Side-chain changes in a nanobody against an antibiotic biosynthesis monooxygenase

The target is an antibiotic biosynthesis monooxygenase from Planctomycetota, possibly one domain of it.

Target sequence: MKKKEAKNVITGFTHYTTKPGTGETFLFHCQAFMKQTRTESGCIHFELFQSHTCSTCFIIYHKWESAKVWEEHLNMKYTAEFINAINHIVDKVELIEASETPDTFV

Starting nanobody, numbered sequentially along the chain: QVQLVESGGGLVQAGGSLRLSCAASRSFFLFYTVGWYRQAPGKQRELVADINSVGTTNYADSVKGRFTIARDNAKNTAYLQMNSLKPEDTAVYYCNAKNQFNKGDELWGQGTQVTVSS

Structure prediction before any mutation:
Amino acid sequence: MKKKEAKNVITGFTHYTTKPGTGETFLFHCQAFMKQTRTESGCIHFELFQSHTCSTCFIIYHKWESAKVWEEHLNMKYTAEFINAINHIVDKVELIEASETPDTFV
Amino acid sequence: QVQLVESGGGLVQAGGSLRLSCAASRSFFLFYTVGWYRQAPGKQRELVADINSVGTTNYADSVKGRFTIARDNAKNTAYLQMNSLKPEDTAVYYCNAKNQFNKGDELWGQGTQVTVSS
Repeated sequence: MKKKEAKNVITGFTHYTTKPGTGETFLFHCQAFMKQTRTESGCIHFELFQSHTCSTCFIIYHKWESAKVWEEHLNMKYTAEFINAINHIVDKVELIEASETPDTFV
Repeated sequence: QVQLVESGGGLVQAGGSLRLSCAASRSFFLFYTVGWYRQAPGKQRELVADINSVGTTNYADSVKGRFTIARDNAKNTAYLQMNSLKPEDTAVYYCNAKNQFNKGDELWGQGTQVTVSS
């Protein structure tokens, strides 16, 4: 059994609540941001979801090989450009950090 | 939960320099406009400088050309370089962070004293 030593995988879910009628604009900025982010060598996952029942509710699921690569992502120019681009269309943002739970019923 | 910790204050002679730091304990600044306010005895707290997530800066007229604000989002730290200090710059300096999205999400540091002697 392989042991995951010394790796501090960073997993997060960033929830965005947009203003009514701005969902397409938000998706446009997210698509550009995802394309750039997925080229980062330490990016394991970077996926966008929209709620089926709340058209203004979006989640980015993101996973990184380490805290260092997550920190590098935070300093990318396009990360700051994304935040600036959504300033006027997002009413709420929340980052939830999490870890996978063991599957004890497989 | 974000806590802001200022450092770098102290006593300096007029014409000298100081560098203030503001570090977040356990969050990232990416969603925040970060800055410094100052309050001298008997005066109202006033904005000195702030910097948004993309590096756009705003300065009080009284400090333009002498003070420079910068941020490092990875370290959750902002810096205020204060050059050519004057006695009228004497105040308690407070780090401030305002969430750019979540209305009412605003954080204050405990303040650091800057004293400029003639």

All structures and outcomes here are computed predictions, not measurements.

Step 1. Problem: The binder's Phe28, in CDR1, rests against Leu95 on a target strand. Would you expect F28L to loosen the binder's hold? Solution: No, the predicted hold is about the same. Leucine reaches the same target residue, suggesting that this greasy contact needs no aromatic ring. The starting design remains the baseline.

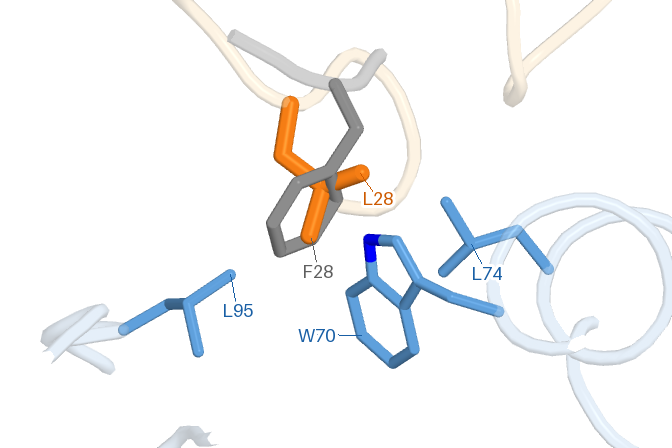
F28L near target Trp70, Leu74 and Leu95, with the old side chain gray, the new one orange and the target's residues blue. Each close-up shows one of several predicted models, with close polar atoms joined by dashes; some don't hold up in repeat predictions, and the text doesn't count them.

Step 2. Problem: The binder's Leu30, in CDR1, touches target Thr79 and Ile83. Its Phe101, in CDR3, lies between helix and strand against target Ile83, Ile86, Asn87, Val90, Lys92 and Val93. After L30I and F101W, how well does it bind? Solution: Probably far less well, and no reliable complex is predicted. Tryptophan may be too bulky here, but the two changes cannot be separated. Both are dropped.

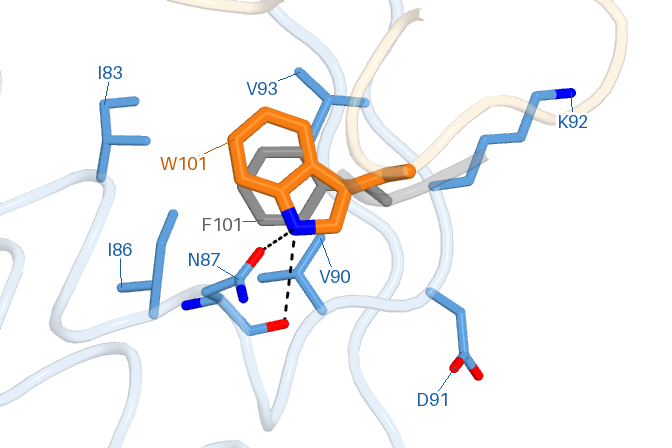
F101W beside target Ile83, Ile86, Asn87, Val90 and Val93.

Step 3. Problem: The binder's Asn102, in CDR3, touches target Lys92 and hydrogen-bonds to the backbone of target Val93. Is the N102W variant predicted to bind more tightly than the baseline? Solution: No, predicted binding is much weaker, with no dependable placement on the target. A large indole probably cannot mimic the small amide at the strand's edge. Asn102 stays.

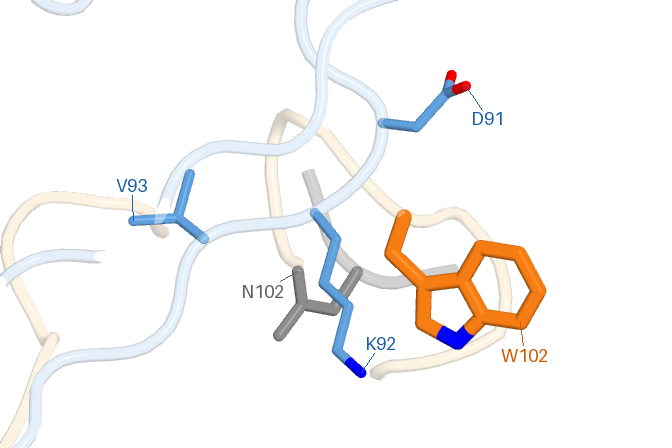
N102W beside target Asp91, Lys92 and Val93.

Step 4. Problem: The binder's Asn52, in CDR2, makes no stable target contact, Gln100 in CDR3 grazes target Ile83 and Asn87, and Phe101 lies between helix and strand. Are N52D, Q100N and F101M together an upgrade? Solution: Yes, they are a predicted upgrade. Asp52 still makes no stable contact, Asn100 settles against target Asn87, and Met101 touches target Ile86, Asn87, Val90 and Val93. Binder Val54 gains target Glu81, while framework Asn73 loses its backbone hydrogen bond to target Asn75. Flexible methionine may fit more easily, but no single change can be credited. All three enter the baseline.

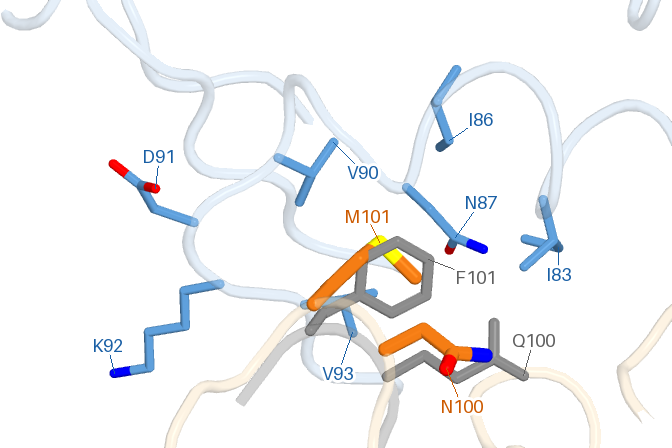
F101M and Q100N near target Ile83, Ile86, Asn87, Val90 and Val93.

Step 5. Problem: The binder's Ser53, in CDR2, only brushes Ala80, Ile83 and Asn84 on a target helix. Would S53Y set the binder back? Solution: No, it is a large predicted advance. Tyrosine lies against target Ile83, Asn84 and Asn87, its broad ring probably covering a surface that serine hardly reaches. Binder Asn73 regains its bond to target Asn75, and Met101 forms a backbone-to-backbone hydrogen bond with target Lys92, although Asn100 and Asn102 lose some packing. Tyr53 joins the baseline.

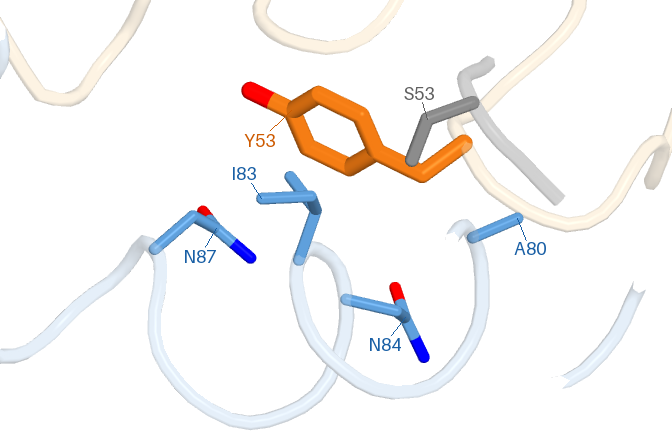
S53Y beside target Ala80, Ile83, Asn84 and Asn87.

Step 6. Problem: The binder's Tyr53 covers target Ile83, Asn84 and Asn87. Is the Y53R variant a stronger binder? Solution: No, it is predicted to be far weaker. Arginine keeps target Ile83 and Asn87 but loses Asn84. Binder Leu30 gains target Ala80 and Asn100 hydrogen-bonds to target Asn87, yet a flexible, charged chain seems a poor substitute for the ring on this uncharged patch. Tyr53 stays.

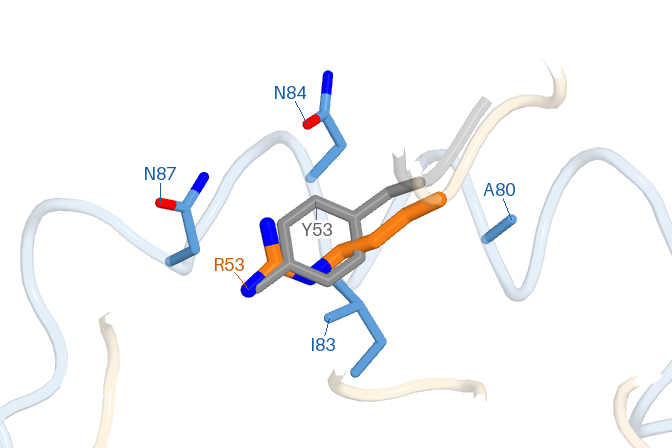
Y53R beside target Ala80, Ile83, Asn84 and Asn87.

Step 7. Problem: Would you expect Y53K, replacing the same binder ring on the target helix, to loosen the hold? Solution: Yes, the modelled hold loosens greatly. Lysine touches target Ile83 and hydrogen-bonds to Asn87, but also leaves Asn84. The polar bond apparently cannot repay the lost flat surface, and the baseline stands.

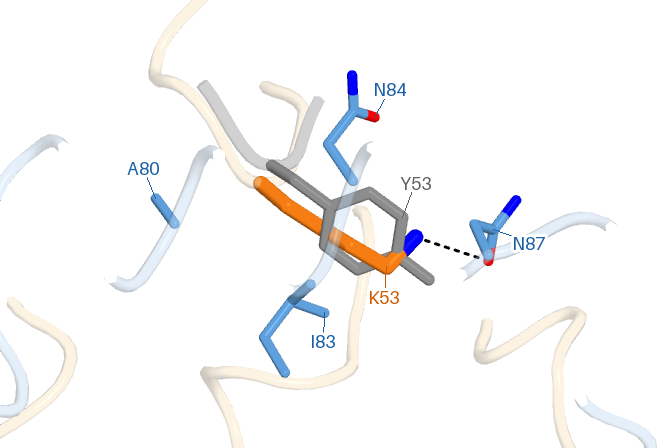
Y53K beside target Ala80, Ile83, Asn84 and Asn87.

Step 8. Problem: Y53M puts an uncharged chain where the binder's tyrosine meets target Ile83, Asn84 and Asn87. How well does this variant bind? Solution: Probably much less well. Methionine keeps target Ile83 and Asn84 but misses Asn87. Binder Ser27 gains a hydrogen bond to target Glu97 and Asn102 again touches target Lys92, while Asn73 loses its bond. Since a neutral chain also falls short, shape probably matters beyond charge. Tyr53 is kept.

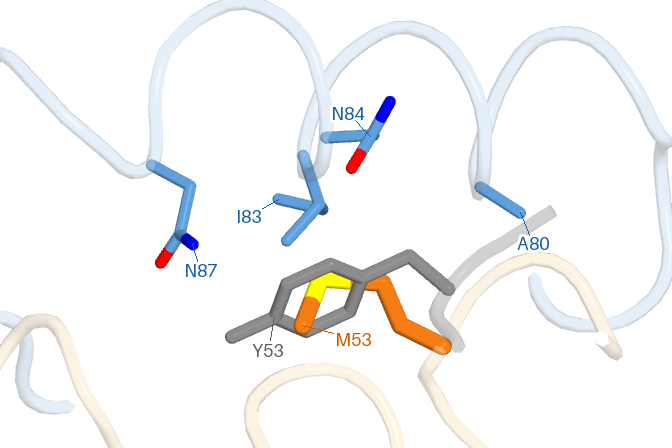
Y53M beside target Ala80, Ile83, Asn84 and Asn87.

Step 9. Problem: The binder's Phe31, in CDR1, touches target Ile83, Val93 and Leu95. Its Met101 touches target Asn87, Val90 and Val93 and bonds to the backbone of Lys92. With F31Y and M101F, is binding tighter than the baseline's? Solution: No, it is predicted to be far weaker, and the complex is uncertain. A hydroxyl may be unwelcome among these greasy target residues, but either change could be responsible. Neither is kept.

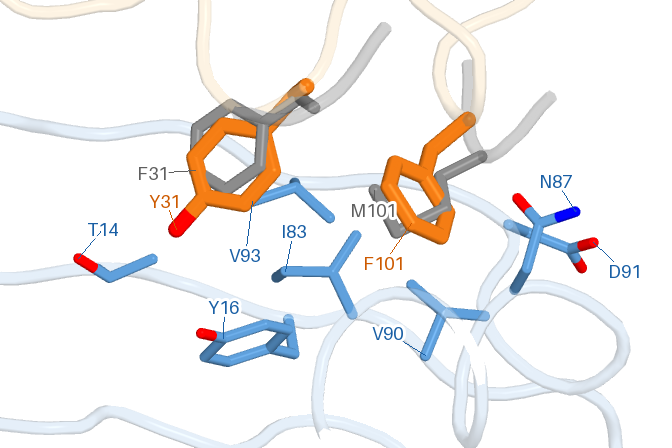
M101F and F31Y near target Tyr16, Ile83, Asn87, Val90 and Val93.

Step 10. Problem: The binder's Met101 sits against target Asn87, Val90 and Val93. Is M101Y alone an upgrade? Solution: No, it is a severe predicted downgrade, with no trustworthy binding position. The site accommodates phenylalanine in the starting design, so tyrosine's added length and polarity may be the difficulty. Met101 stays.

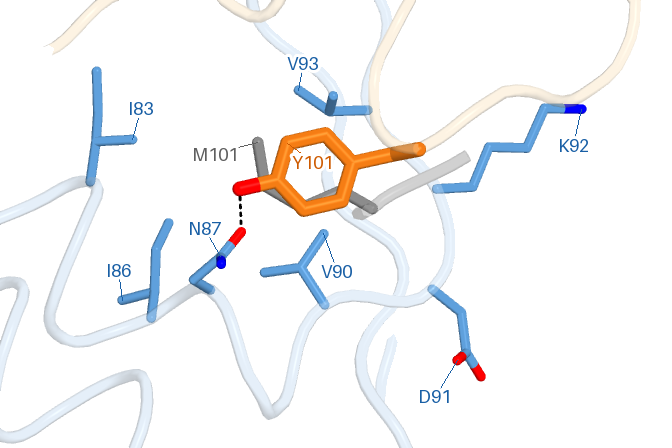
M101Y beside target Ile83, Asn87, Val90, Lys92 and Val93.

Step 11. Problem: The binder's Asn100 now only skims target Asn87 and Val90. Would N100A set the binder back? Solution: Yes, predicted binding worsens sharply. Alanine makes no stable contact. Binder Met101 and Asn102 gain some packing, but Met101 loses its backbone bond, Leu30 loses target Thr79 and Val54 loses target Glu81. Asparagine's own faint contacts do not explain so large a fall; it may help shape CDR3. It is retained.

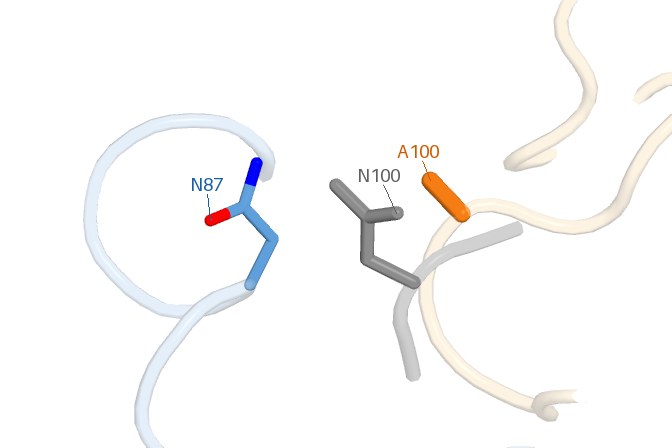
N100A beside target Asn87.

Step 12. Problem: The binder's Tyr53 covers the target helix, Asn100 skims target Asn87 and Val90, and Met101 lies by the target strand. Is the variant with Y53P, N100Q and M101F a stronger binder? Solution: No, it is predicted to be much weaker. Proline touches only target Ile83, and glutamine grazes target Asn87. Phenylalanine recovers its broad starting contacts but lacks the backbone bond to target Lys92. Losing tyrosine plausibly contributes, given steps 6 to 8. The baseline stands.

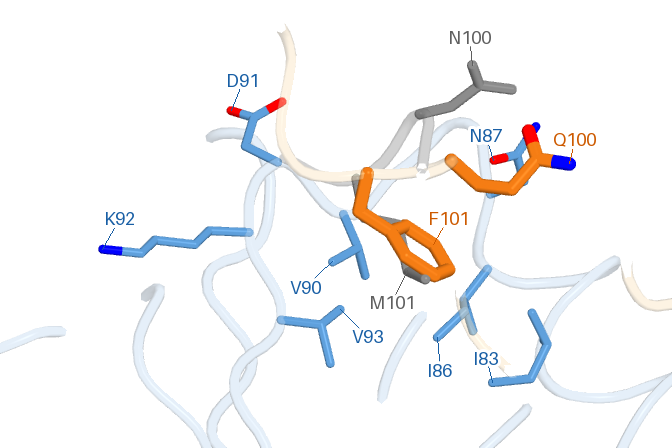
M101F and N100Q near target Ile83, Ile86, Asn87, Val90, Lys92 and Val93.

Step 13. Problem: The binder's Leu30 touches target Thr79 and Ile83, Asn99 in CDR3 brushes target Val93, and Asn102 bonds to that valine's backbone. Would you expect L30F, N99R and N102V to loosen the hold? Solution: Yes, the predicted hold is far looser, and no convincing complex emerges. Valine's side chain cannot hydrogen-bond, and the two larger residues may crowd the interface, but the cause is unresolved. All three are discarded.

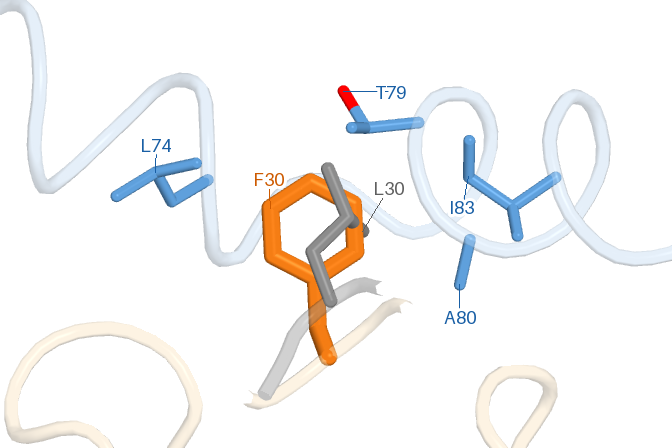
L30F, with the variant laid onto the earlier design's pose, near target Leu74, Thr79, Ala80 and Ile83.

Step 14. Problem: The binder's Phe31 meets target Ile83, Val93 and Leu95, Tyr53 covers the target helix, and Lys98 in CDR3 has no lasting contact. After F31Y, Y53G and K98R, how well does it bind? Solution: Probably far less well. Tyr31 hydrogen-bonds to target Tyr16 but leaves Leu95, Gly53 just brushes target Ala80, and Arg98 has no lasting contact either. Binder Ser27 and Phe28 gain strand contacts while Leu30 and Val54 lose helix contacts. Removing the ring at 53 is a likely contributor, though not isolated. None is kept.

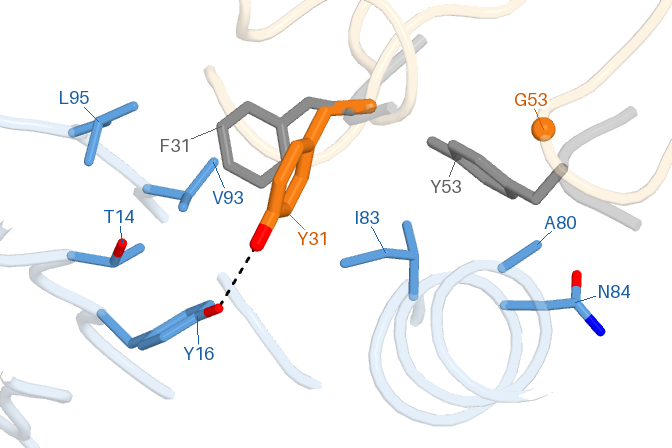
F31Y and Y53G near target Tyr16, Ala80, Ile83, Asn84, Val93 and Leu95.

Step 15. Problem: In CDR1, the binder's Ser27 has no stable target contact, and Leu30 touches target Thr79 and Ile83. With S27T and L30I, is binding tighter than the baseline's? Solution: Yes, it is predicted to be tighter. Thr27 makes no stable contact, while Ile30 keeps target Thr79 and trades Ile83 for Ala80. These beta-branched residues may steady the loop or improve its fit, though their shares are unknown. The result also points toward F101W as the trouble in step 2, albeit in a different background. Both changes enter the baseline.

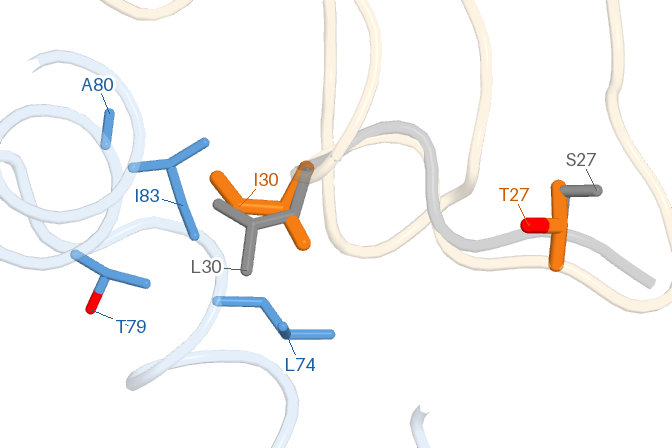
L30I and S27T near target Leu74, Thr79, Ala80 and Ile83.

Step 16. Problem: The binder's Phe28 now touches target Leu95 and Glu97, and Met101 still meets target Asn87, Val90, Lys92 and Val93. Are F28I and M101Y an upgrade? Solution: No, they are a large predicted downgrade, with no reliable placement. M101Y alone does the same in step 10, so little can be learned about Ile28. The baseline is unchanged.

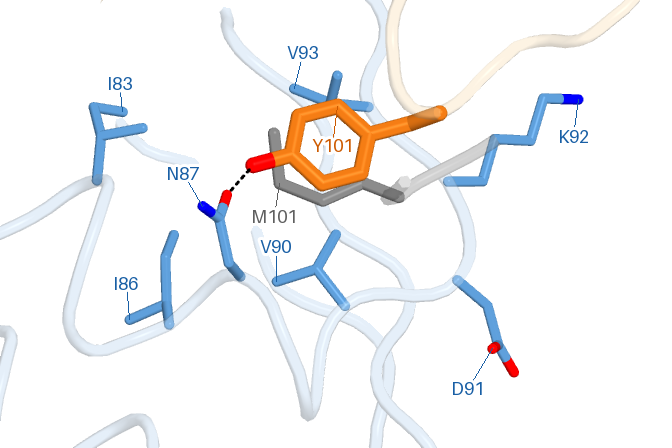
M101Y beside target Ile83, Asn87, Val90, Lys92 and Val93.

Step 17. Problem: M101V shortens the binder side chain that touches target Asn87, Val90 and Val93. Would it set the binder back? Solution: Yes, predicted binding worsens greatly, and the binder's position becomes uncertain. Valine is hydrophobic but probably too short, or branched too near the backbone, to fill the space methionine or phenylalanine occupies. Met101 stays.

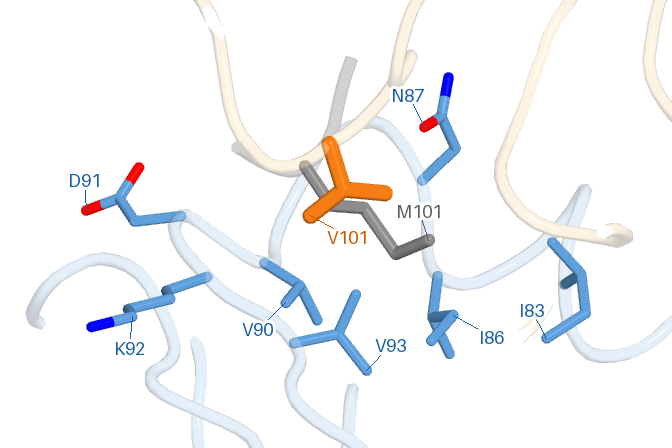
M101V beside target Ile83, Asn87, Val90, Lys92 and Val93.

The best design is the baseline from step 15, carrying S27T, L30I, N52D, S53Y, Q100N and F101M. Its modelled interface is confident, and it is predicted to bind far better than the starting nanobody.

Final sequence: QVQLVESGGGLVQAGGSLRLSCAASRTFFIFYTVGWYRQAPGKQRELVADIDYVGTTNYADSVKGRFTIARDNAKNTAYLQMNSLKPEDTAVYYCNAKNNMNKGDELWGQGTQVTVSS

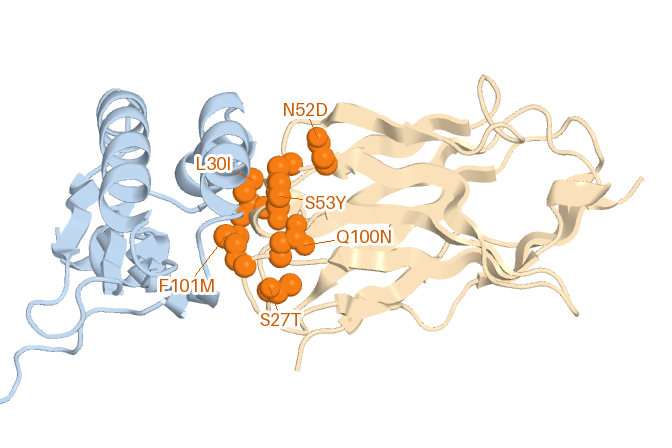
The whole final complex, with the target pale blue, the binder pale orange and the side chains that differ from the start as orange spheres.

The predictions favor a binder that covers both the target's helical surface, from Thr79 to Asn87, and the neighboring strand, from Lys92 to Glu97. The clearest preference is for tyrosine at binder position 53, spanning target Ile83, Asn84 and Asn87. At binder position 101 they favor a long nonpolar side chain against target Val90 and Val93, with methionine in the best design, flanked by Asn100 and by Asn102, which bonds to the target's backbone.

Hydrophobic binder residues supply most of the rest: Phe28 and Phe31 against target Leu95, and Ile30 and Val54 around target Ala80. The backbone of framework Asn73 and Ala74 bonds to target Asn75.

The predictions argue against arginine, lysine or methionine at binder position 53, tyrosine or valine at 101, alanine at 100 and tryptophan at 102. Tyrosine at 31 and tryptophan at 101 are also suspect, though both appear only alongside other changes.